Antibody Fv variants against a Cellulosimicrobium HTH arsR-type protein

The target is an HTH arsR-type domain-containing protein from Cellulosimicrobium, possibly a single domain of it: MLHALADPSRLAIVHLLTGAERRVVDLTRELGLAQSTVSAHLTTLRDVGVVAVRREGRSSWYRLVRPEVAHLLADAEHVALAP

The starting Fv, with each chain numbered sequentially rather than by an antibody scheme: VH: QVQLQQSDAELVKPGASVKISCKASGYTFTDDNIHWAKQKPEQGLEWIGYIDPEDGDTKYNEKFKGKATLTADKSSSTAYMQLNSLTSEDSAVYFCKRGQIGHWGQGTTLTVSS VL: DIQMTQSPASLSVSVGETVTITCRASENIEGFLAWYQQKQGKSPQLLVYAASNLADGVPSRFSGSGSGTQYSLKINSLQSEDFGSYYCQHSLEDTSTFGGGTRLEIK

Predicted structure:
Amino acid sequence: MLHALADPSRLAIVHLLTGAERRVVDLTRELGLAQSTVSAHLTTLRDVGVVAVRREGRSSWYRLVRPEVAHLLADAEHVALAP
Amino acid sequence: QVQLQQSDAELVKPGASVKISCKASGYTFTDDNIHWAKQKPEQGLEWIGYIDPEDGDTKYNEKFKGKATLTADKSSSTAYMQLNSLTSEDSAVYFCKRGQIGHWGQGTTLTVSS
Amino acid sequence: DIQMTQSPASLSVSVGETVTITCRASENIEGFLAWYQQKQGKSPQLLVYAASNLADGVPSRFSGSGSGTQYSLKINSLQSEDFGSYYCQHSLEDTSTFGGGTRLEIK
Repeated sequence: MLHALADPSRLAIVHLLTGAERRVVDLTRELGLAQSTVSAHLTTLRDVGVVAVRREGRSSWYRLVRPEVAHLLADAEHVALAP
Repeated sequence: QVQLQQSDAELVKPGASVKISCKASGYTFTDDNIHWAKQKPEQGLEWIGYIDPEDGDTKYNEKFKGKATLTADKSSSTAYMQLNSLTSEDSAVYFCKRGQIGHWGQGTTLTVSS
Repeated sequence: DIQMTQSPASLSVSVGETVTITCRASENIEGFLAWYQQKQGKSPQLLVYAASNLADGVPSRFSGSGSGTQYSLKINSLQSEDFGSYYCQHSLEDTSTFGGGTRLEIK
């Protein structure tokens, strides 16, 4: 679990969702990743209860379920990058 | 800066129709839906519906089906709401807004009087 | 349709007091709740979205909280410019519904 949570792209998604709701298209644009890659990361985060999604027409909007979970994921990134 | 500029107040007779405009600027018009809401004096807000300016797709509150018709013109970055068969119950301030949660126009006061 | 029940309908309070306004949804809205402030004769202004995120430029004396079906807006150290009407709105579904509103008046 902690190794999977240390994924740099997934932590970048959590940072972009901190204090914001974002569409998938916005996340792909900001990260420069393929939509399928971003969607797979969001599915992973949703499956562990980190993000939630709402629909507005053809758009899917994501938010962090609990802001404090972002600190745990940031701590996991810090540990993964340490010597 | 994002702006939604609505058309001027309207005074109309019962049975008439009116078309309220909402001109968007400061963002890409087709990026977000345009939602509409009604507020009667001393009352709360009611959601009317939205239009997707990209393809013209709409969704309506059941209460407003047949009353309101939403359209959009990409070339002028303007959304429209037509209200038909007006009665005194339609007298209200009508707002457009960018997205489900977002910027509001200044409102258009509609007065239906005999 | 998801129904939003907002309370209280009105409050009379003094500058400097702390106010809490509540909103209950008829079903779980997963934190997709916004709060608006509306001054007399003006359009609504977004205060809070996603239950607890302050919109840009909103003073930190405003805070939102809640989950599931129960949500609150808190105003600490009320200022004279905070008087007006407040509305909640769920954003979980395409359709939007608003709470009935809370009028906040000077005591």

All structures and binding effects here are computed rather than measured, and they may be mistaken.

With heavy D52W/Q100K, the modelled complex seems far more loosely bound. In the starting design, D52 in CDR-H2 forms a salt bridge with target R58, while Q100 in CDR-H3 hydrogen bonds to target R54 and E56. The variant has no reliable pose. Tryptophan gives up a charge pair and lysine brings a positive charge near R54, so either could be responsible. Neither is kept.

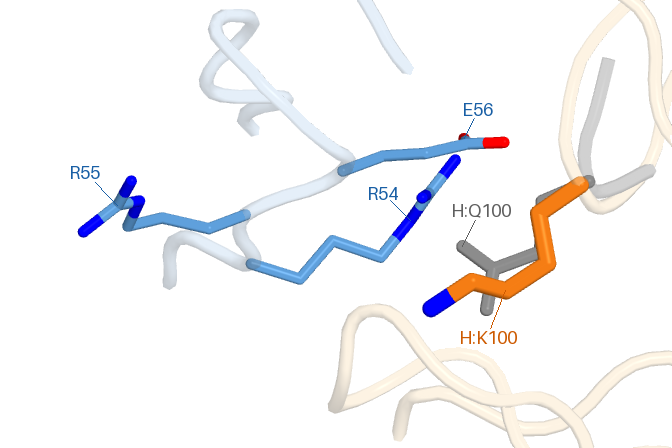
Heavy Q100K near target R54, R55 and E56, with the old side chain in gray, the new one in orange and target residues in blue. Each close-up shows one of several predicted models, with close polar atoms joined by dashes; some don't hold up in repeat predictions, and the text doesn't count them.

With light F32D, predicted binding comes out much weaker than for the running best, still the starting design. F32 in CDR-L1 lies against target E21 and the strand residues A52, V53, R54 and R63. Aspartate leaves the placement of the Fv uncertain. Despite the nearby arginines, this patch probably needs a broad ring more than a small negative charge, and F32 stays.

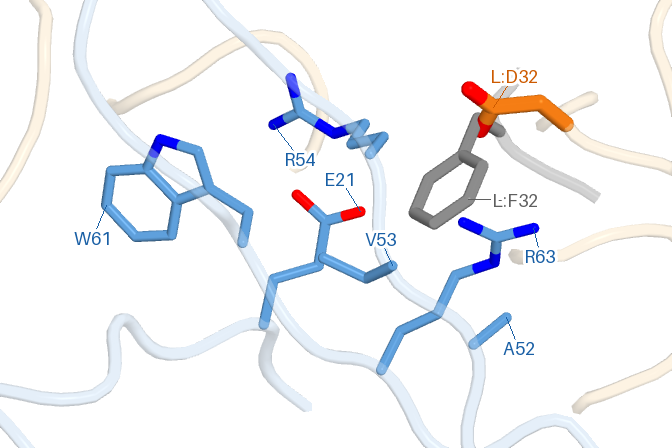
Light F32D with target E21, A52, V53, R54, W61 and R63.

When light F32W/Y49H is included, the binder is predicted to outbind the running best. W32 covers the same target residues as phenylalanine, with a larger ring. At framework position 49, tyrosine hydrogen bonds to the backbone of target G19; histidine bonds to E21 instead and still rests against A20 and E21. Light A50 loses its contact with E21. The gain could come from either mutation, and both enter the running best.

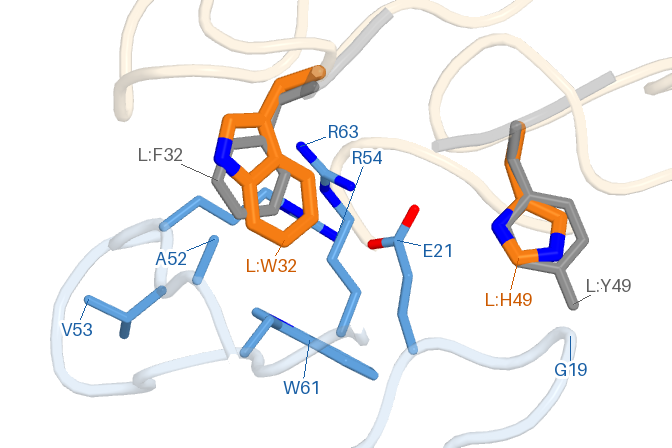
Light F32W/Y49H with target G19, E21, A52, V53, R54, W61 and R63.

In silico, the light N53G/S91D variant's affinity falls far below that of the running best. N53 in CDR-L2 normally touches target G19, and S91 in CDR-L3 sits against R54. No dependable pose emerges. Aspartate might look like a partner for R54, but target E21 is also close, and an acid may be costly to bury there. Glycine also removes a side chain and may loosen its loop. The pair is dropped.

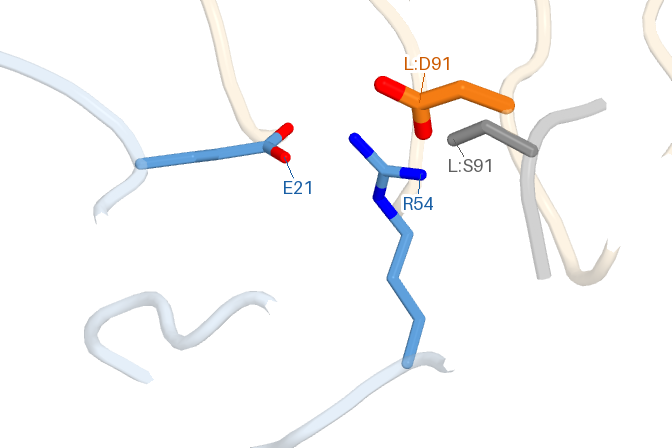
Light S91D near target E21 and R54.

With heavy E54D, the predicted complex seems just as tightly bound as the running best. E54 in CDR-H2 leans on target R58, whereas the shorter aspartate keeps the charge but makes no consistent contact. That suggests the packing contributes little. With nothing gained, E54 remains.

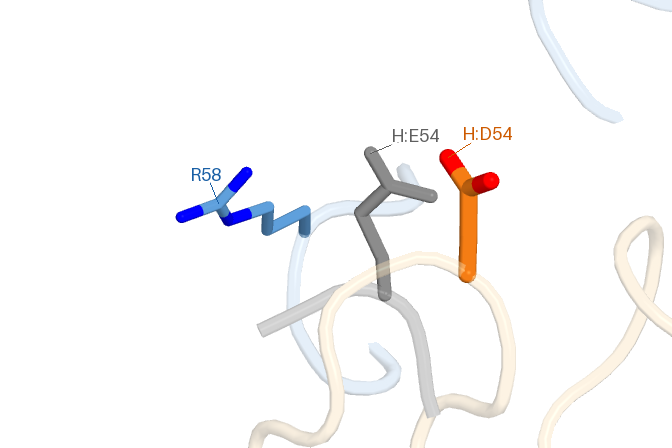
Heavy E54D beside target R58.

With heavy E54Y/Q100G, computed binding comes out weaker than for the running best. Tyrosine removes a negative charge beside target R58, and glycine removes the side chain that reaches R54 and E56. The pose is too uncertain to show new contacts. Both discarded variants that replace Q100 also alter CDR-H2, so a need for glutamine is plausible but unproven.

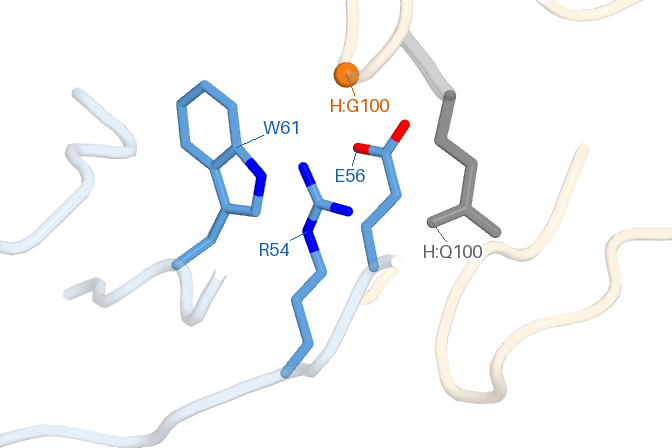
Heavy Q100G, overlaid on the earlier design's pose, with target R54, E56 and W61.

As long as heavy D32S and light E30R/W32F are included, the binder is expected to underperform the running best by a wide margin. Heavy D32 in CDR-H1 has a salt bridge to target R23, light E30 has a backbone hydrogen bond with R63, and light W32 covers the strands. The variant finds no convincing pose. Serine cannot keep the salt bridge, arginine may be repelled by R63, and phenylalanine offers less surface. None is carried forward.

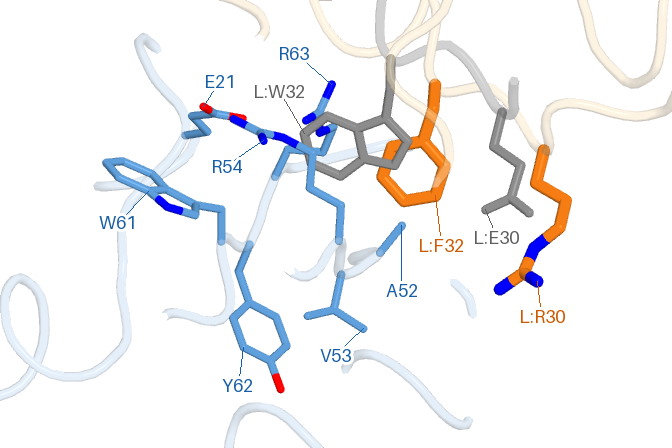
Light E30R/W32F with target E21, A52, V53, R54, W61, Y62 and R63.

In silico, the light W32F/L92Y/D94L variant's affinity declines relative to the running best. F32 reaches the same target residues as tryptophan, but light H49 loses its hold on A20 and E21. In CDR-L3, L92 only grazes target R54 and R55, and tyrosine merely grazes R54. D94 has a main-chain hydrogen bond with R55, which gives way to leucine resting on E56. The added bulk apparently fails to repay the lost bonds, and the variant is set aside.

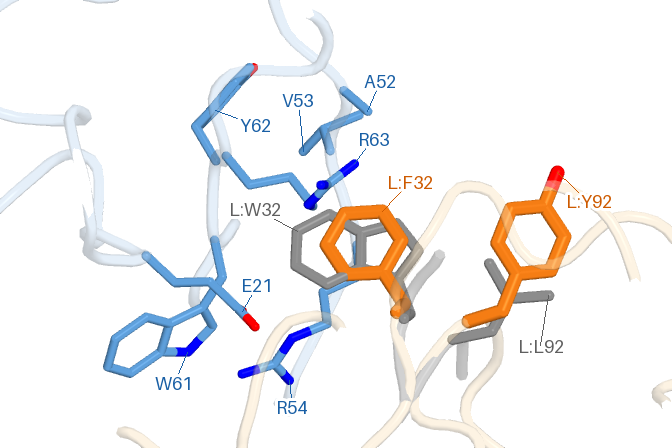
Light W32F/L92Y with target E21, A52, V53, R54, W61, Y62 and R63.

With heavy D32S and light S91E, the modelled complex seems much more loosely bound. The salt bridge to target R23 is removed, an acid replaces the serine against R54, and no trustworthy pose results. Both aspartate and glutamate at light 91 now accompany large predicted losses, which hints that negative charge is unwelcome there, though neither is tested alone. The running best is unchanged.

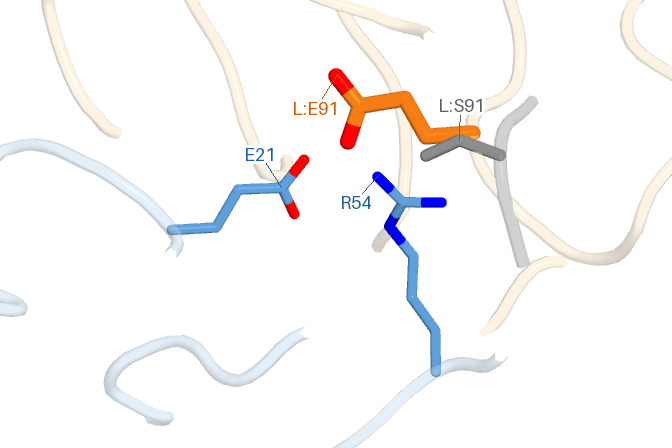
Light S91E near target E21 and R54.

With heavy N33L and light W32F, predicted binding comes out about equal to the running best. Heavy N33 in CDR-H1 only brushes target E56 and G57, while leucine settles against E56. F32 keeps the ring's contacts and light L92 gains a main-chain hydrogen bond with target R55, but light H49 again lets go of E21. Gains and losses may cancel. Phenylalanine evidently remains workable at light 32, although neither mutation is adopted.

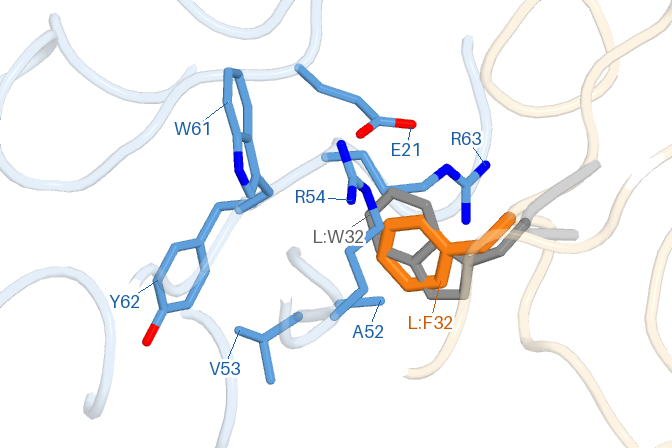
Light W32F with target E21, A52, V53, R54, W61, Y62 and R63.

When heavy I101K and light E30I/E93P are included, the binder is predicted to underperform the running best severely. Heavy I101 lies at the fringe of target E21 and R54, light E93 at the fringe of R55, and light E30 has its backbone bond with R63. The variant cannot be placed with confidence. Together the mutations add a positive charge and remove two acids, probably a poor match for this arginine-rich surface, and proline may also distort CDR-L3. All are discarded.

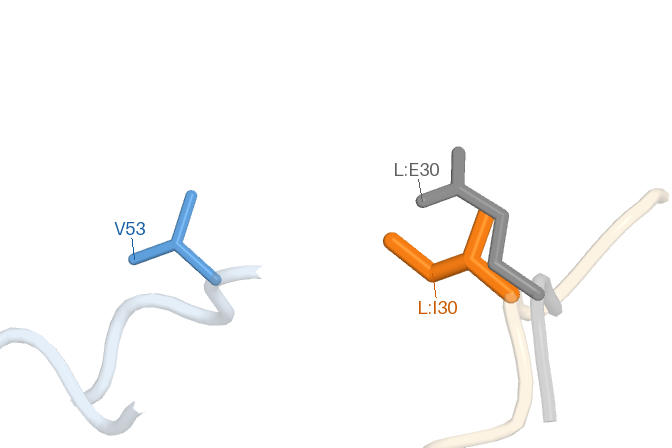
Light E30I, overlaid on the earlier design's pose, near target V53.

In silico, the affinity of the variant with heavy Y50L and light S52Q/S91L improves over the running best. Heavy Y50 in CDR-H2 hardly reaches target G57, whereas leucine fits against both E56 and G57. Light 52 has no lasting contact with either side chain, and L91 only skims R54 and R55, where serine sat against R54. Elsewhere, heavy N33 gains contact with E56 and light L92 bonds to the R55 main chain, while heavy Q100 loses its backbone bond with E56 and light H49 its packing against A20 and E21. A closer fit around E56 and G57 is a plausible cause, but no mutation is isolated. All three join the running best.

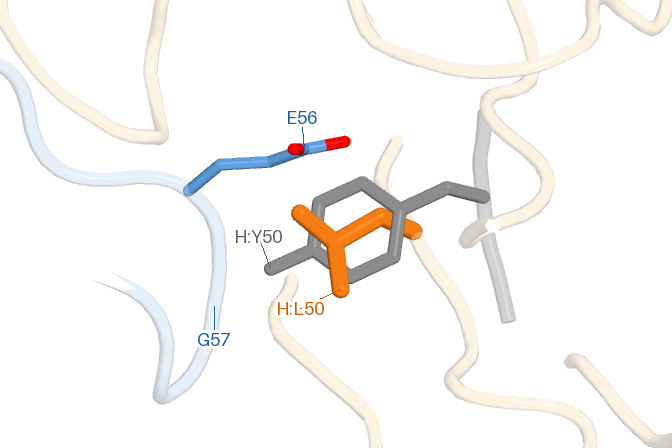
Heavy Y50L with target E56 and G57.

With light T95P, the predicted complex seems more tightly bound. Neither threonine nor proline at this CDR-L3 position makes steady contact with the target, and heavy Q100 merely trades its hydrogen bond to R54 for packing against it. The contacts do not explain the gain. Proline is common here in kappa light chains and may help hold the loop in shape. It is carried forward.

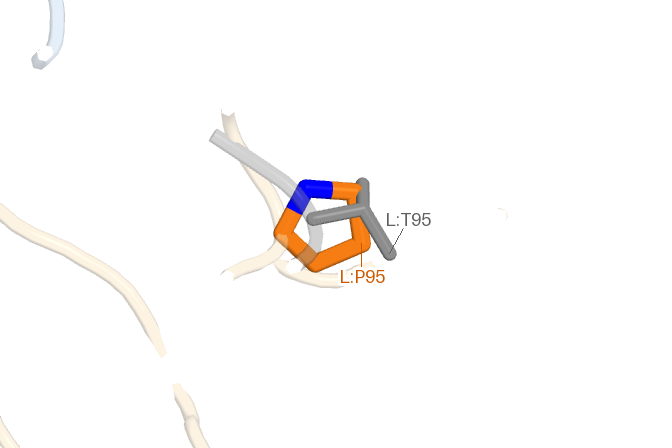
Light T95P, with no target residue close enough to be drawn.

With heavy D32S and light E93N, computed binding comes out level with the running best. By now D32 only brushes target R23, and serine loses even that. Asparagine at light 93 grazes R55 as glutamate does. Both acids appear dispensable in this background. This casts some doubt on D32S as the cause of the earlier losses, although D32 still had its salt bridge then. Neither mutation is kept.

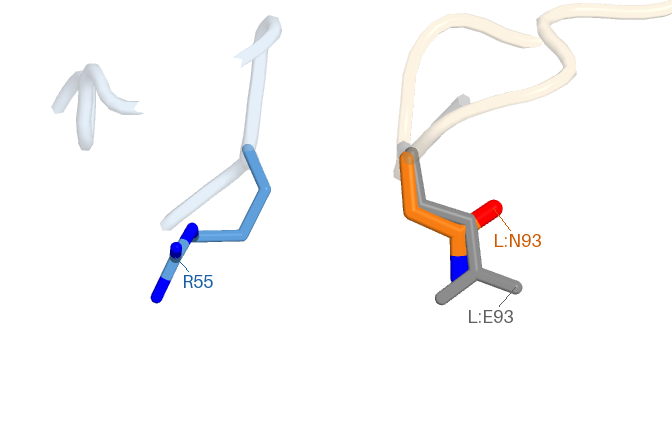
Light E93N beside target R55.

As long as heavy L50T and light W32V are included, the binder is expected to fall far short of the running best. L50 lies against target E56 and G57, while W32 covers its usual patch and by now also hydrogen bonds to the V53 backbone. The smaller, beta-branched replacements yield no reliable pose. Both may leave gaps, and the result agrees with F32D in suggesting that light 32 needs a ring. L50 and W32 stay.

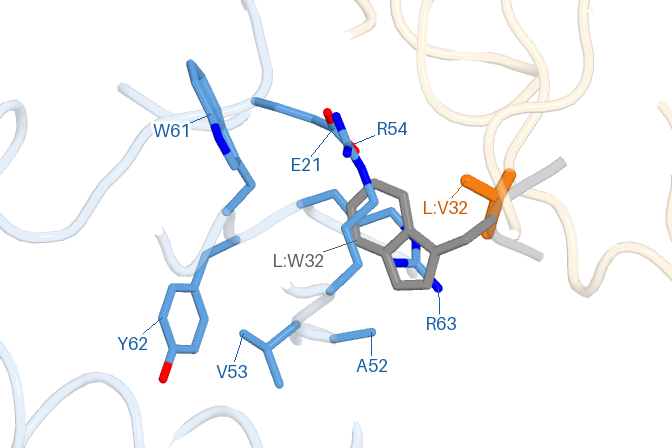
Light W32V with target E21, A52, V53, R54, W61, Y62 and R63.

In silico, the heavy H35R variant's affinity drops below that of the running best. H35 in CDR-H1 touches and hydrogen bonds to target E56. Arginine keeps the contact and forms a salt bridge, and heavy Q100 regains its hydrogen bond to R54, so the contacts alone do not account for the decline. A long, charged side chain may be hard to accommodate so near the heavy and light chain junction. H35 is retained.

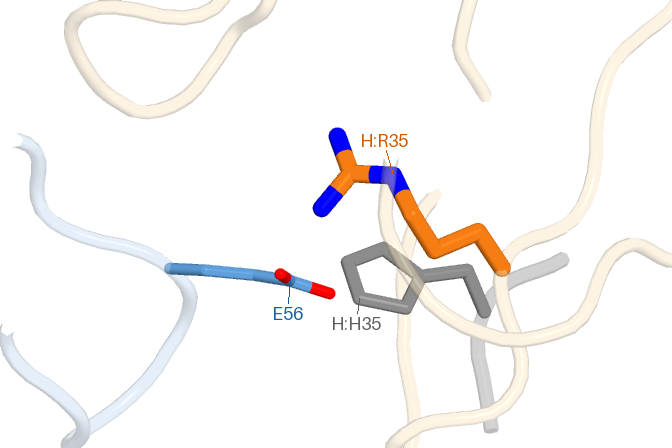
Heavy H35R beside target E56.

The overall best design carries heavy Y50L and light F32W/Y49H/S52Q/S91L/T95P. It has a confidently modelled interface and is predicted to bind far better than the starting design.

Its sequence is: VH: QVQLQQSDAELVKPGASVKISCKASGYTFTDDNIHWAKQKPEQGLEWIGLIDPEDGDTKYNEKFKGKATLTADKSSSTAYMQLNSLTSEDSAVYFCKRGQIGHWGQGTTLTVSS VL: DIQMTQSPASLSVSVGETVTITCRASENIEGWLAWYQQKQGKSPQLLVHAAQNLADGVPSRFSGSGSGTQYSLKINSLQSEDFGSYYCQHLLEDPSTFGGGTRLEIK

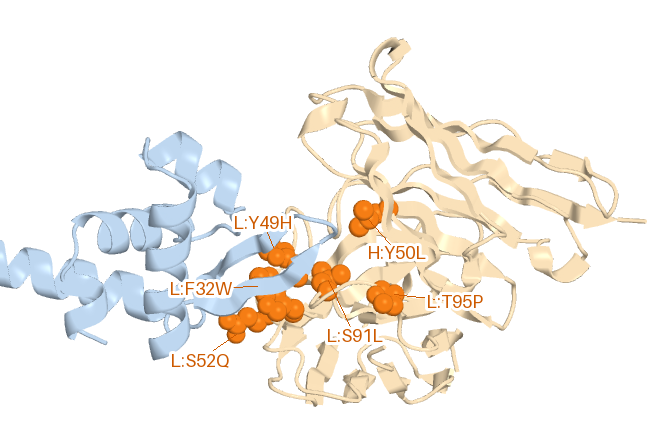
The whole final complex, with the target in pale blue, the binder in pale orange and side chains that differ from the start as orange spheres.

The predictions favor an aromatic side chain at light 32, spread over target E21, A52, V53, R54 and R63. The best design uses tryptophan, though phenylalanine is workable. Around target E56 they favor neutral partners: heavy N33 and H35 for hydrogen bonds, heavy L50 against E56 and G57, and heavy Q100 against R54 and E56. Target R58 is met by acids, with heavy D52, D55 and D57 forming salt bridges. Hydrogen bonds involving backbone atoms complete the interface, linking heavy D31 to target R23, and light E30, L92 and D94 to target R63, R55 and G57 respectively. Proline is favored at light 95, apparently for loop shape.

The clearest things to avoid, by these predictions, are a small acid in place of the ring at light 32 and arginine at heavy 35. Less certain, because they come from combined mutations, are the cautions against valine at light 32, acids at light 91, and replacing heavy D52, heavy Q100 or light E30. The models favor a close fit on this surface, and an opposite charge beside a charged target residue is not enough on its own.